Biochemist: A tryptophan on a helix stands out at this site on the HesB-like protein of Ligilactobacillus equi.

The target is: MTLEVMPDAALWFKKEFGFTNGGNIRIYPKIYGGIPTIFPNYYLGIKSQPVTEDGVVVETAVGVSFQILENDTWILNDFDLRLELENNDIKYHFIPHEGVSLDAVSGASAH

The starting 64-residue minibinder is: MNERVERVFREFLELLRKYGIELPEEILEEIREIIEEFLSRGFSEEYVMELLEDFLEDIIRALR

Predicted starting complex, target first:
Amino acid sequence: MTLEVMPDAALWFKKEFGFTNGGNIRIYPKIYGGIPTIFPNYYLGIKSQPVTEDGVVVETAVGVSFQILENDTWILNDFDLRLELENNDIKYHFIPHEGVSLDAVSGASAH
Amino acid sequence: MNERVERVFREFLELLRKYGIELPEEILEEIREIIEEFLSRGFSEEYVMELLEDFLEDIIRALR
């Protein structure tokens, strides 16, 4: 159950959000808009907000952190999430855990 | 479950009215289904309201 942000992706986000002295990017679930997931009932949103001590926090070499709050960590129940820069665009890779079914109805869970 | 769905949906409708926003009936029905889906999976009414508030915030931002 991990969040991984590749260095080139982290740099892209640093420039996109204009961070000069650190910064924190929250990844969170949305019901409309945002980045499509492999599940039909939610998307991912990206926004800047101060880092907190809960959930998953990934520090990067460019001084920007990425956070999934504790109440949102269910996003990683069945998949790892890796962000990387590919062809000048951010790619969101959902890497299924062994044995996970891609049944659309079973996507979101509060566990 | 139907009572919980209707309670959350009614709260969302009150927020729409507060901000003077009207949504097509098709979208409102989709929102009701989303509320039911998330509640049936064990999410709290408060958490689902946070998801709906985020959606509403996006709508308001788009109108400006």
């Amino acid at each position: 159950m991990t969040l991984e942000v590749m260095p080139d992706a982290a740099l892209w986000f640093k420039k996109e959000f204009g961070f000069t002295n650190g910064g924190n990017i929250r990844i969170y679930p949305k019901i409309y808009g945002g980045i499509p997931t492999i599940f039909p009932n939610y998307y991912l949103g990206i926004k800047s907000q101060p880092v907190t001590e809960d959930g998953v926090v990934v520090e990067t070499a460019v001084g920007v952190s990425f956070q999934i709050l504790e109440n949102d960590t269910w996003i990683l129940n069945d998949f790892d999430l890796r962000l990387e820069l590919e062809n000048n665009d951010i790619k969101y890779h959902f890497i299924p855990h062994e044995g996970v079914s891609l049944d659309a109805v079973s996507g979101a869970s509060a566990h | 479950m139907n009572e919980r769905v209707e309670r959350v949906f009614r709260e969302f409708l009150e927020l729409l009215r507060k901000y003077g926003i009207e949504l097509p009936e098709e979208i409102l029905e989709e929102i009701r289904e989303i509320i039911e889906e998330f509640l049936s999976r064990g999410f709290s009414e408060e958490y689902v309201m946070e998801l709906l508030e985020d959606f509403l915030e996006d709508i308001i931002r788009a109108l400006r």

Structural biologist: Every structure and binding outcome here is computed, and none comes from an assay.

Biochemist: In the binder, what if we change tyrosine 47 to tryptophan, phenylalanine 55 to tyrosine and aspartate 58 to glutamate?

Structural biologist: That design is predicted to bind much more weakly. Originally, on helix 3, Tyr47 hydrogen-bonds to target Asp72 and Trp74, Phe55 lies against target Ile31 and Tyr32, and Asp58 pairs with target Lys30. No reliable pose emerges to show which swap hurts.

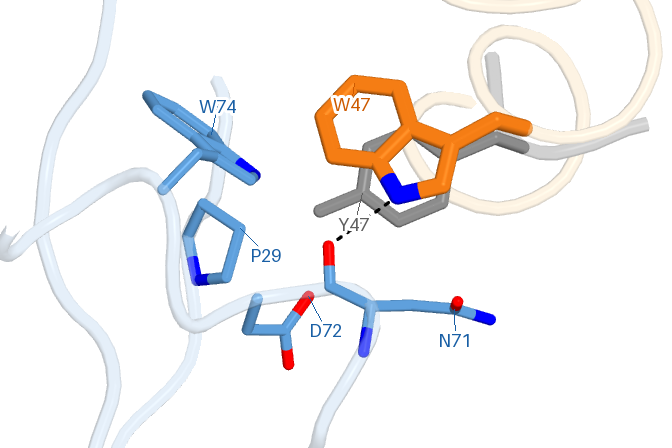
Tyrosine 47 to tryptophan near target Asp72 and Trp74, with the old side chain gray, the new orange and target residues blue. Each close-up shows one of several predicted models, with close polar atoms joined by dashes; only those that persist from model to model count as bonds in the text.

Biochemist: And glutamate 37 to histidine, arginine 41 to lysine and phenylalanine 55 to tryptophan?

Structural biologist: Predicted binding is weaker. On helix 2, Arg41 hydrogen-bonds to the target backbone at Ser106 and Ala108. Lysine might not reproduce that, but the new arrangement is too uncertain to tell.

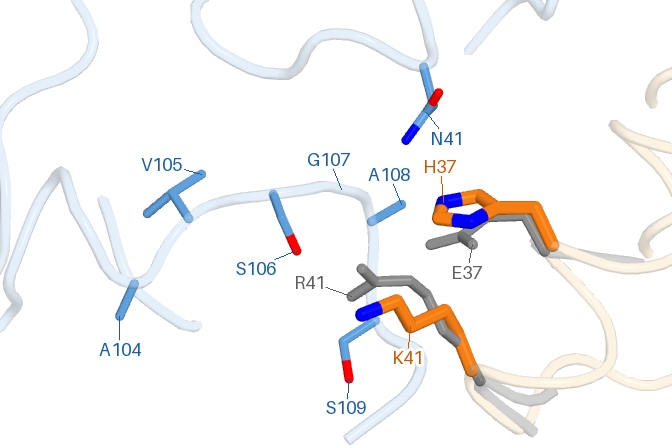
Arginine 41 to lysine and glutamate 37 to histidine, with target Asn41, Ser106 and Ala108.

Biochemist: What about isoleucine 34 to phenylalanine, leucine 52 to tryptophan and aspartate 58 to glutamine?

Structural biologist: It is predicted to bind far more weakly, so the start remains the parent. Large rings may crowd target Ile31, and glutamine cannot form a salt bridge with target Lys30. Without a trustworthy pose, both explanations are guesses.

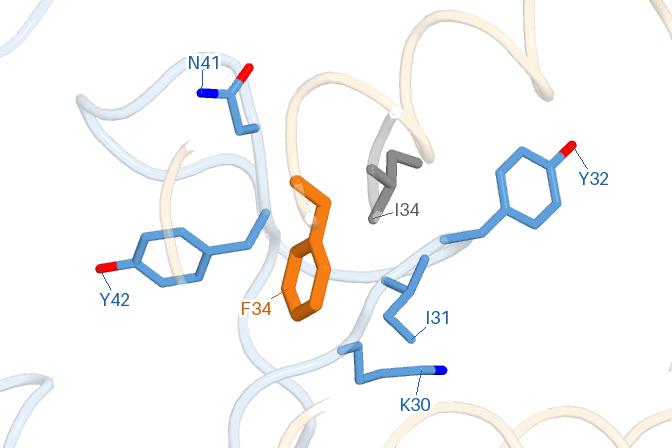
Isoleucine 34 to phenylalanine, with target Ile31 and Tyr42.

Biochemist: Leucine 15 to serine, isoleucine 31 to lysine and phenylalanine 38 to leucine?

Structural biologist: This design is predicted to bind more tightly and becomes the parent. The binder shifts: Leu38 nestles against target Tyr42 and Trp74, whereas phenylalanine only grazed the surface, and Lys31 hydrogen-bonds to the backbone of target Ile31. Binder Glu37 gains a bond to target Tyr42 as Glu30 loses one to target Tyr32. Ser15 makes no lasting contact. Helix 2 probably fits better, though no swap can take sole credit.

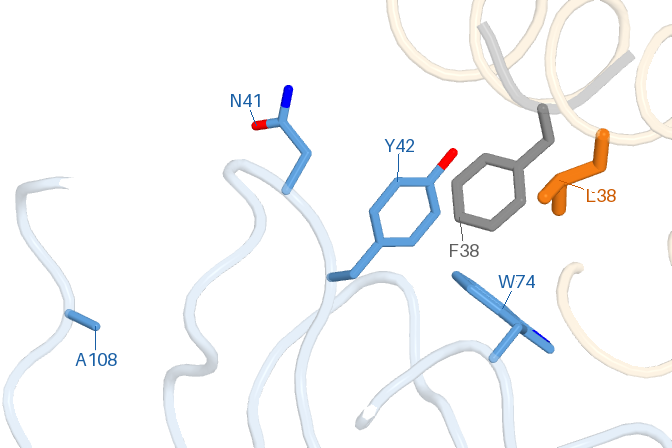
Phenylalanine 38 to leucine, with target Tyr42 and Trp74.

Biochemist: How about glutamate 30 to asparagine with glutamate 37 to aspartate?

Structural biologist: Tighter binding is predicted, and both swaps carry forward. Asn30 hydrogen-bonds to target Asn41, which glutamate hardly reached, while Asp37 keeps the bond to target Tyr42. Shorter polar side chains seem to suit this face of helix 2.

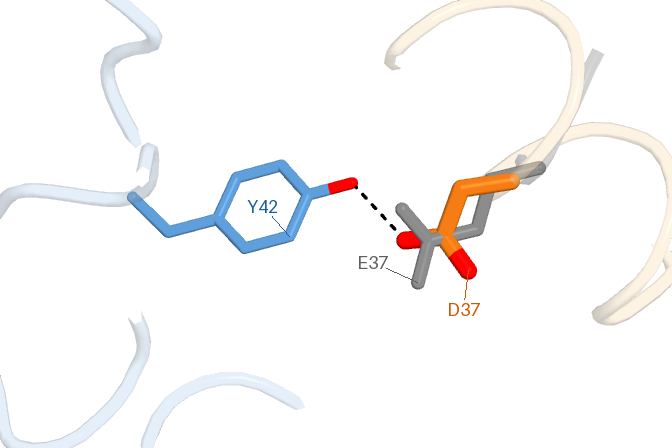
Glutamate 37 to aspartate, with target Tyr42.

Biochemist: Lysine 31 to glutamine, isoleucine 34 to leucine and phenylalanine 55 to arginine?

Structural biologist: That is predicted to bind much more weakly. Gln31 loses the backbone bond to target Ile31, Leu34 stops packing against that residue, and binder Asn30 releases target Asn41. Arg55 still meets target Ile31 and Tyr32, but its charge may suit that greasy patch poorly.

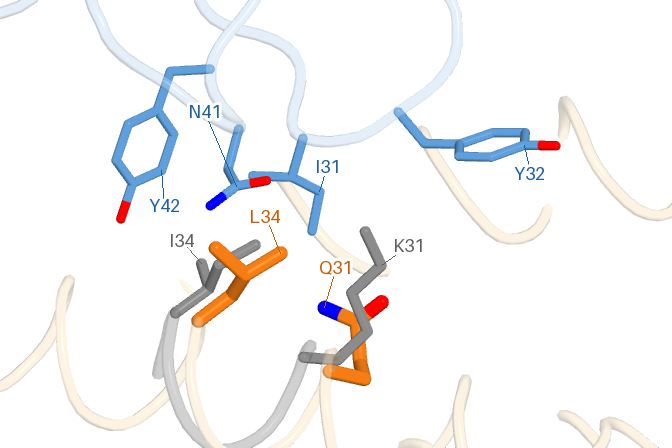
Isoleucine 34 to leucine and lysine 31 to glutamine, with target Ile31, Asn41 and Tyr42.

Biochemist: What happens with lysine 31 to arginine, leucine 38 to valine and tyrosine 47 to phenylalanine?

Structural biologist: Predicted binding weakens sharply. Arg31 preserves lysine's contacts, but the shorter Val38 no longer reaches target Trp74. Phe47, lacking a hydroxyl, loses the hydrogen bonds to target Asp72, Trp74 and the Asn71 backbone. These losses around the tryptophan are the likely cost.

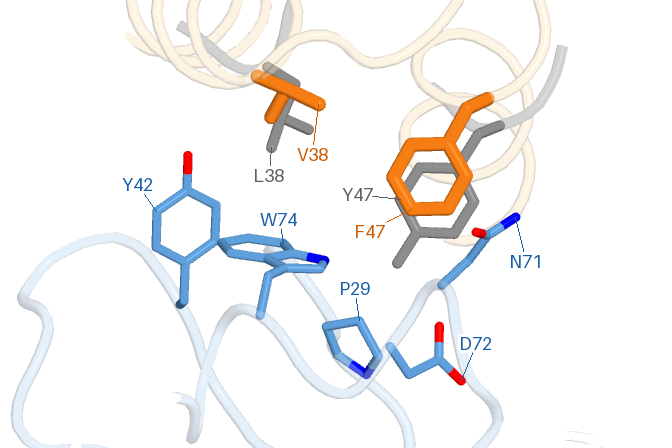
Tyrosine 47 to phenylalanine and leucine 38 to valine, with target Tyr42, Asp72 and Trp74.

Biochemist: And phenylalanine 43 to leucine alone?

Structural biologist: It is predicted to bind more tightly, giving a new parent. Either side chain on this loop touches target Trp74, but now binder Arg41 and Tyr47 pack there too. The smaller leucine may let its neighbours close around the ring, apparently outweighing binder Asp54's lost contacts with target Tyr28.

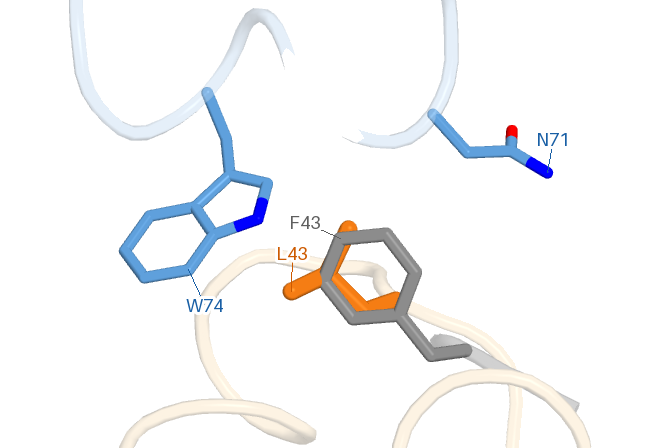
Phenylalanine 43 to leucine, with target Asn71 and Trp74.

Biochemist: Asparagine 30 to glutamine and phenylalanine 55 to asparagine?

Structural biologist: The prediction is weaker binding. Gln30 gives up hydrogen bonds to target Asn41 and the Ser109 backbone, while the small, polar Asn55 reaches target Ile31 but no longer Tyr32. Either loss could matter.

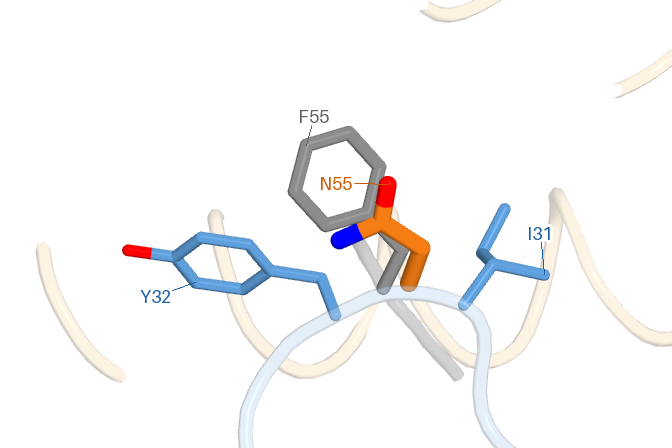
Phenylalanine 55 to asparagine, with target Ile31 and Tyr32.

Biochemist: What of tyrosine 19 to lysine, arginine 41 to lysine and phenylalanine 55 to tyrosine?

Structural biologist: Predicted binding is about the same, so the parent stays. Binder position 19 lies off the interface, Lys41 still leans on target Trp74, and Tyr55 covers target Ile31 and Tyr32 as phenylalanine did.

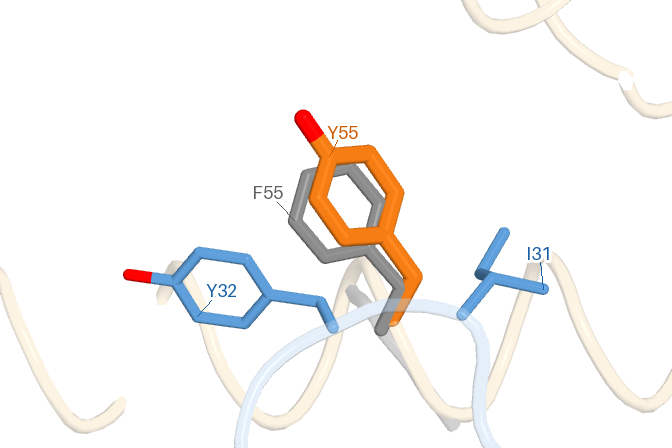
Phenylalanine 55 to tyrosine, with target Ile31 and Tyr32.

Biochemist: Methionine 1 to serine, leucine 52 to phenylalanine and phenylalanine 55 to tyrosine?

Structural biologist: This design is predicted to bind more tightly and takes over as parent. Ser1 has no stable contact, while Phe52 and Tyr55 keep their predecessors' partners. A ring at 52 may cover target Ile31 better, but binder Lys31 and Ile34 lose contacts with that residue, so the gain has no clear explanation.

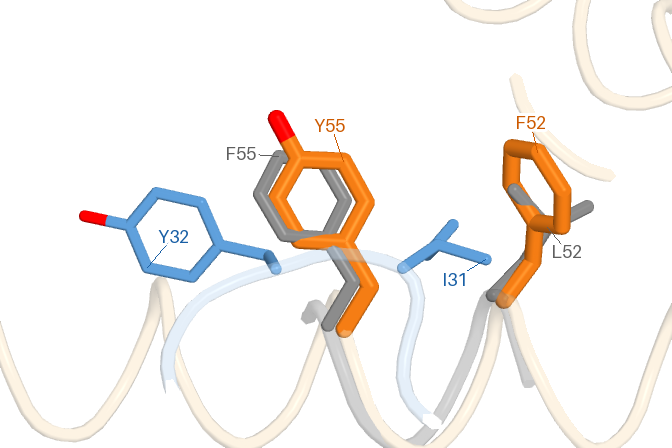
Phenylalanine 55 to tyrosine and leucine 52 to phenylalanine, with target Ile31 and Tyr32.

Biochemist: Suppose we change lysine 31 to proline, glutamate 33 to glutamine and tyrosine 55 to proline?

Structural biologist: Far weaker binding is predicted. Pro31 and Gln33 lose only glancing contacts, but Pro55 abandons target Ile31, and binder Asp58 leaves target Tyr32. Both prolines fall within helices, which they probably distort because they cannot donate a backbone hydrogen bond.

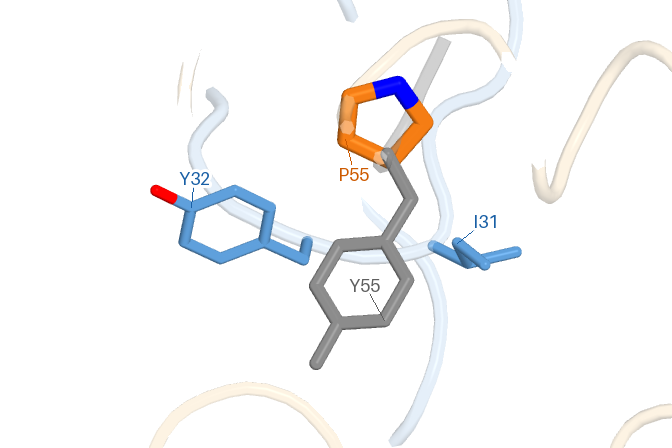
Tyrosine 55 to proline, with target Ile31 and Tyr32.

Biochemist: Just glutamate 33 to arginine?

Structural biologist: Predicted binding is essentially unchanged, and the swap is not kept. Glutamate only brushes target His111 and arginine finds no steady partner, so charge here seems to matter little.

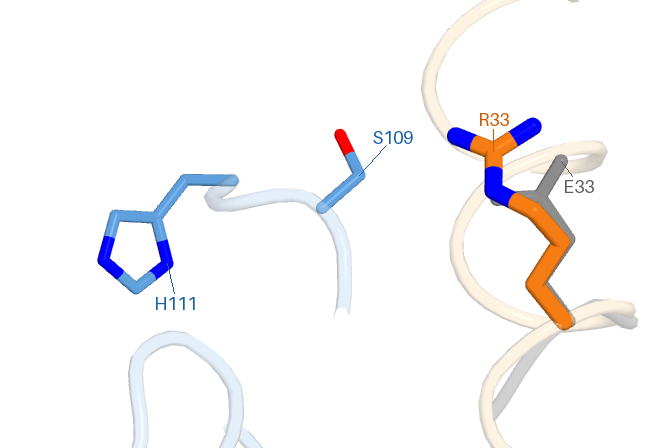
Glutamate 33 to arginine, with target Ser109 and His111.

Biochemist: Arginine 41 to tyrosine with leucine 43 to alanine?

Structural biologist: That design is predicted to bind much more weakly. Both positions let go of target Trp74, and binder Asp37 loses its bond to target Tyr42. Alanine is presumably too short, and a rigid tyrosine may be unable to follow arginine's path.

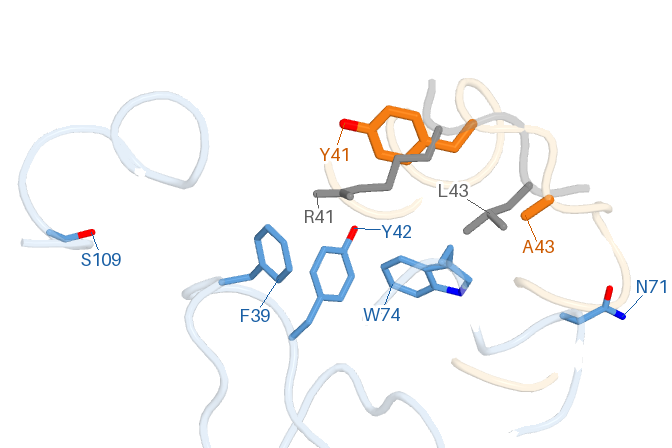
Arginine 41 to tyrosine and leucine 43 to alanine, with target Tyr42 and Trp74.

Biochemist: And aspartate 37 to methionine, leucine 43 to histidine and aspartate 58 to threonine?

Structural biologist: It is predicted to bind more weakly. His43 still touches target Trp74, but Met37 trades the hydrogen bond to target Tyr42 for packing against target Ser109. Thr58 offers target Lys30 a hydrogen bond in place of a salt bridge. The lost acidic partners may explain the decline.

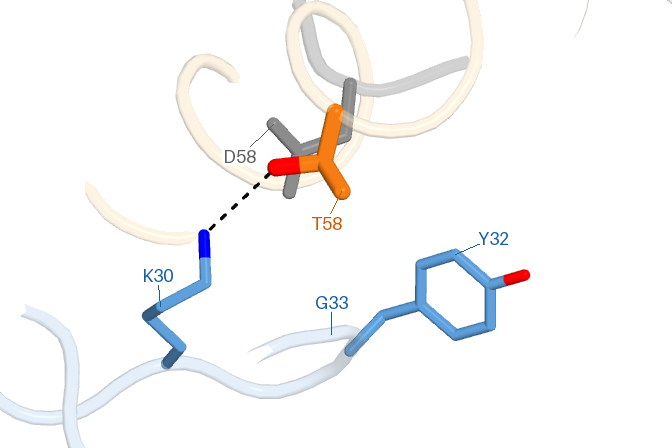
Aspartate 58 to threonine, with target Lys30 and Tyr32.

Biochemist: Glutamate 33 to methionine, aspartate 37 to asparagine and leucine 43 to lysine?

Structural biologist: Predicted binding is weaker than the parent's. Met33 only skims the target. Lys43 adds hydrogen bonds to target Asn71, yet Asn37 loses the bond to target Tyr42, and binder Tyr47 and Leu51 stop packing against target Trp74 and Ile31, respectively. The new bonds apparently cannot compensate.

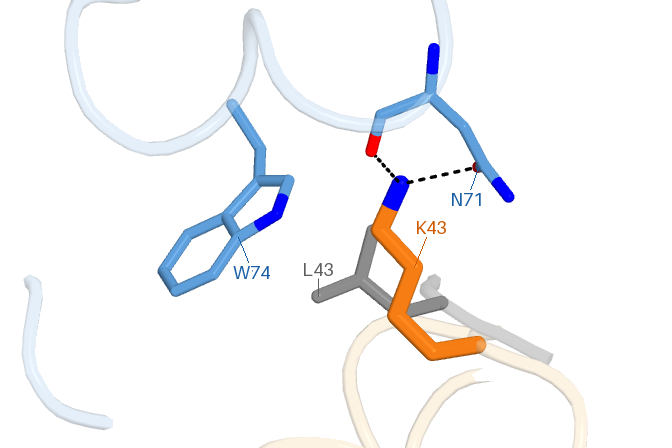
Leucine 43 to lysine, with target Asn71 and Trp74.

Biochemist: Which design comes out best overall?

Structural biologist: The current parent, predicted to bind far more tightly than the start, with a confidently modelled interface. It carries Ser1, Ser15, Asn30, Lys31, Asp37, Leu38, Leu43, Phe52 and Tyr55.

Its sequence is: SNERVERVFREFLESLRKYGIELPEEILENKREIIEDLLSRGLSEEYVMELFEDYLEDIIRALR

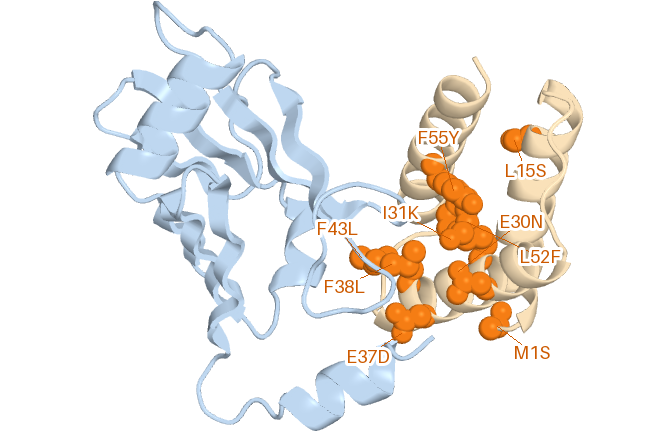
The final complex, with the target pale blue, the binder pale orange and side chains that differ from the start as orange spheres.

Biochemist: So what does this target want from a binder?

Structural biologist: The predictions favor surrounding target Trp74 with leucines at binder positions 38 and 43, a long flexible side chain at 41, and Tyr47, which also hydrogen-bonds there. Target Ile31 takes hydrophobic cover from binder Leu51 and Phe52, with phenylalanine or tyrosine at 55 reaching across to target Tyr32. Binder Ile34 packs against target Asn41 and Tyr42, and aspartates supply polar anchors, at 37 for target Tyr42 and at 54 and 58 for target Lys30.

The warnings come from combined swaps, so they are less certain. The predictions argue against replacing binder Tyr47, removing the acids at 37 and 58, shrinking 38 or 43 below leucine, putting a charged or small polar residue at 55, and placing prolines in the helices.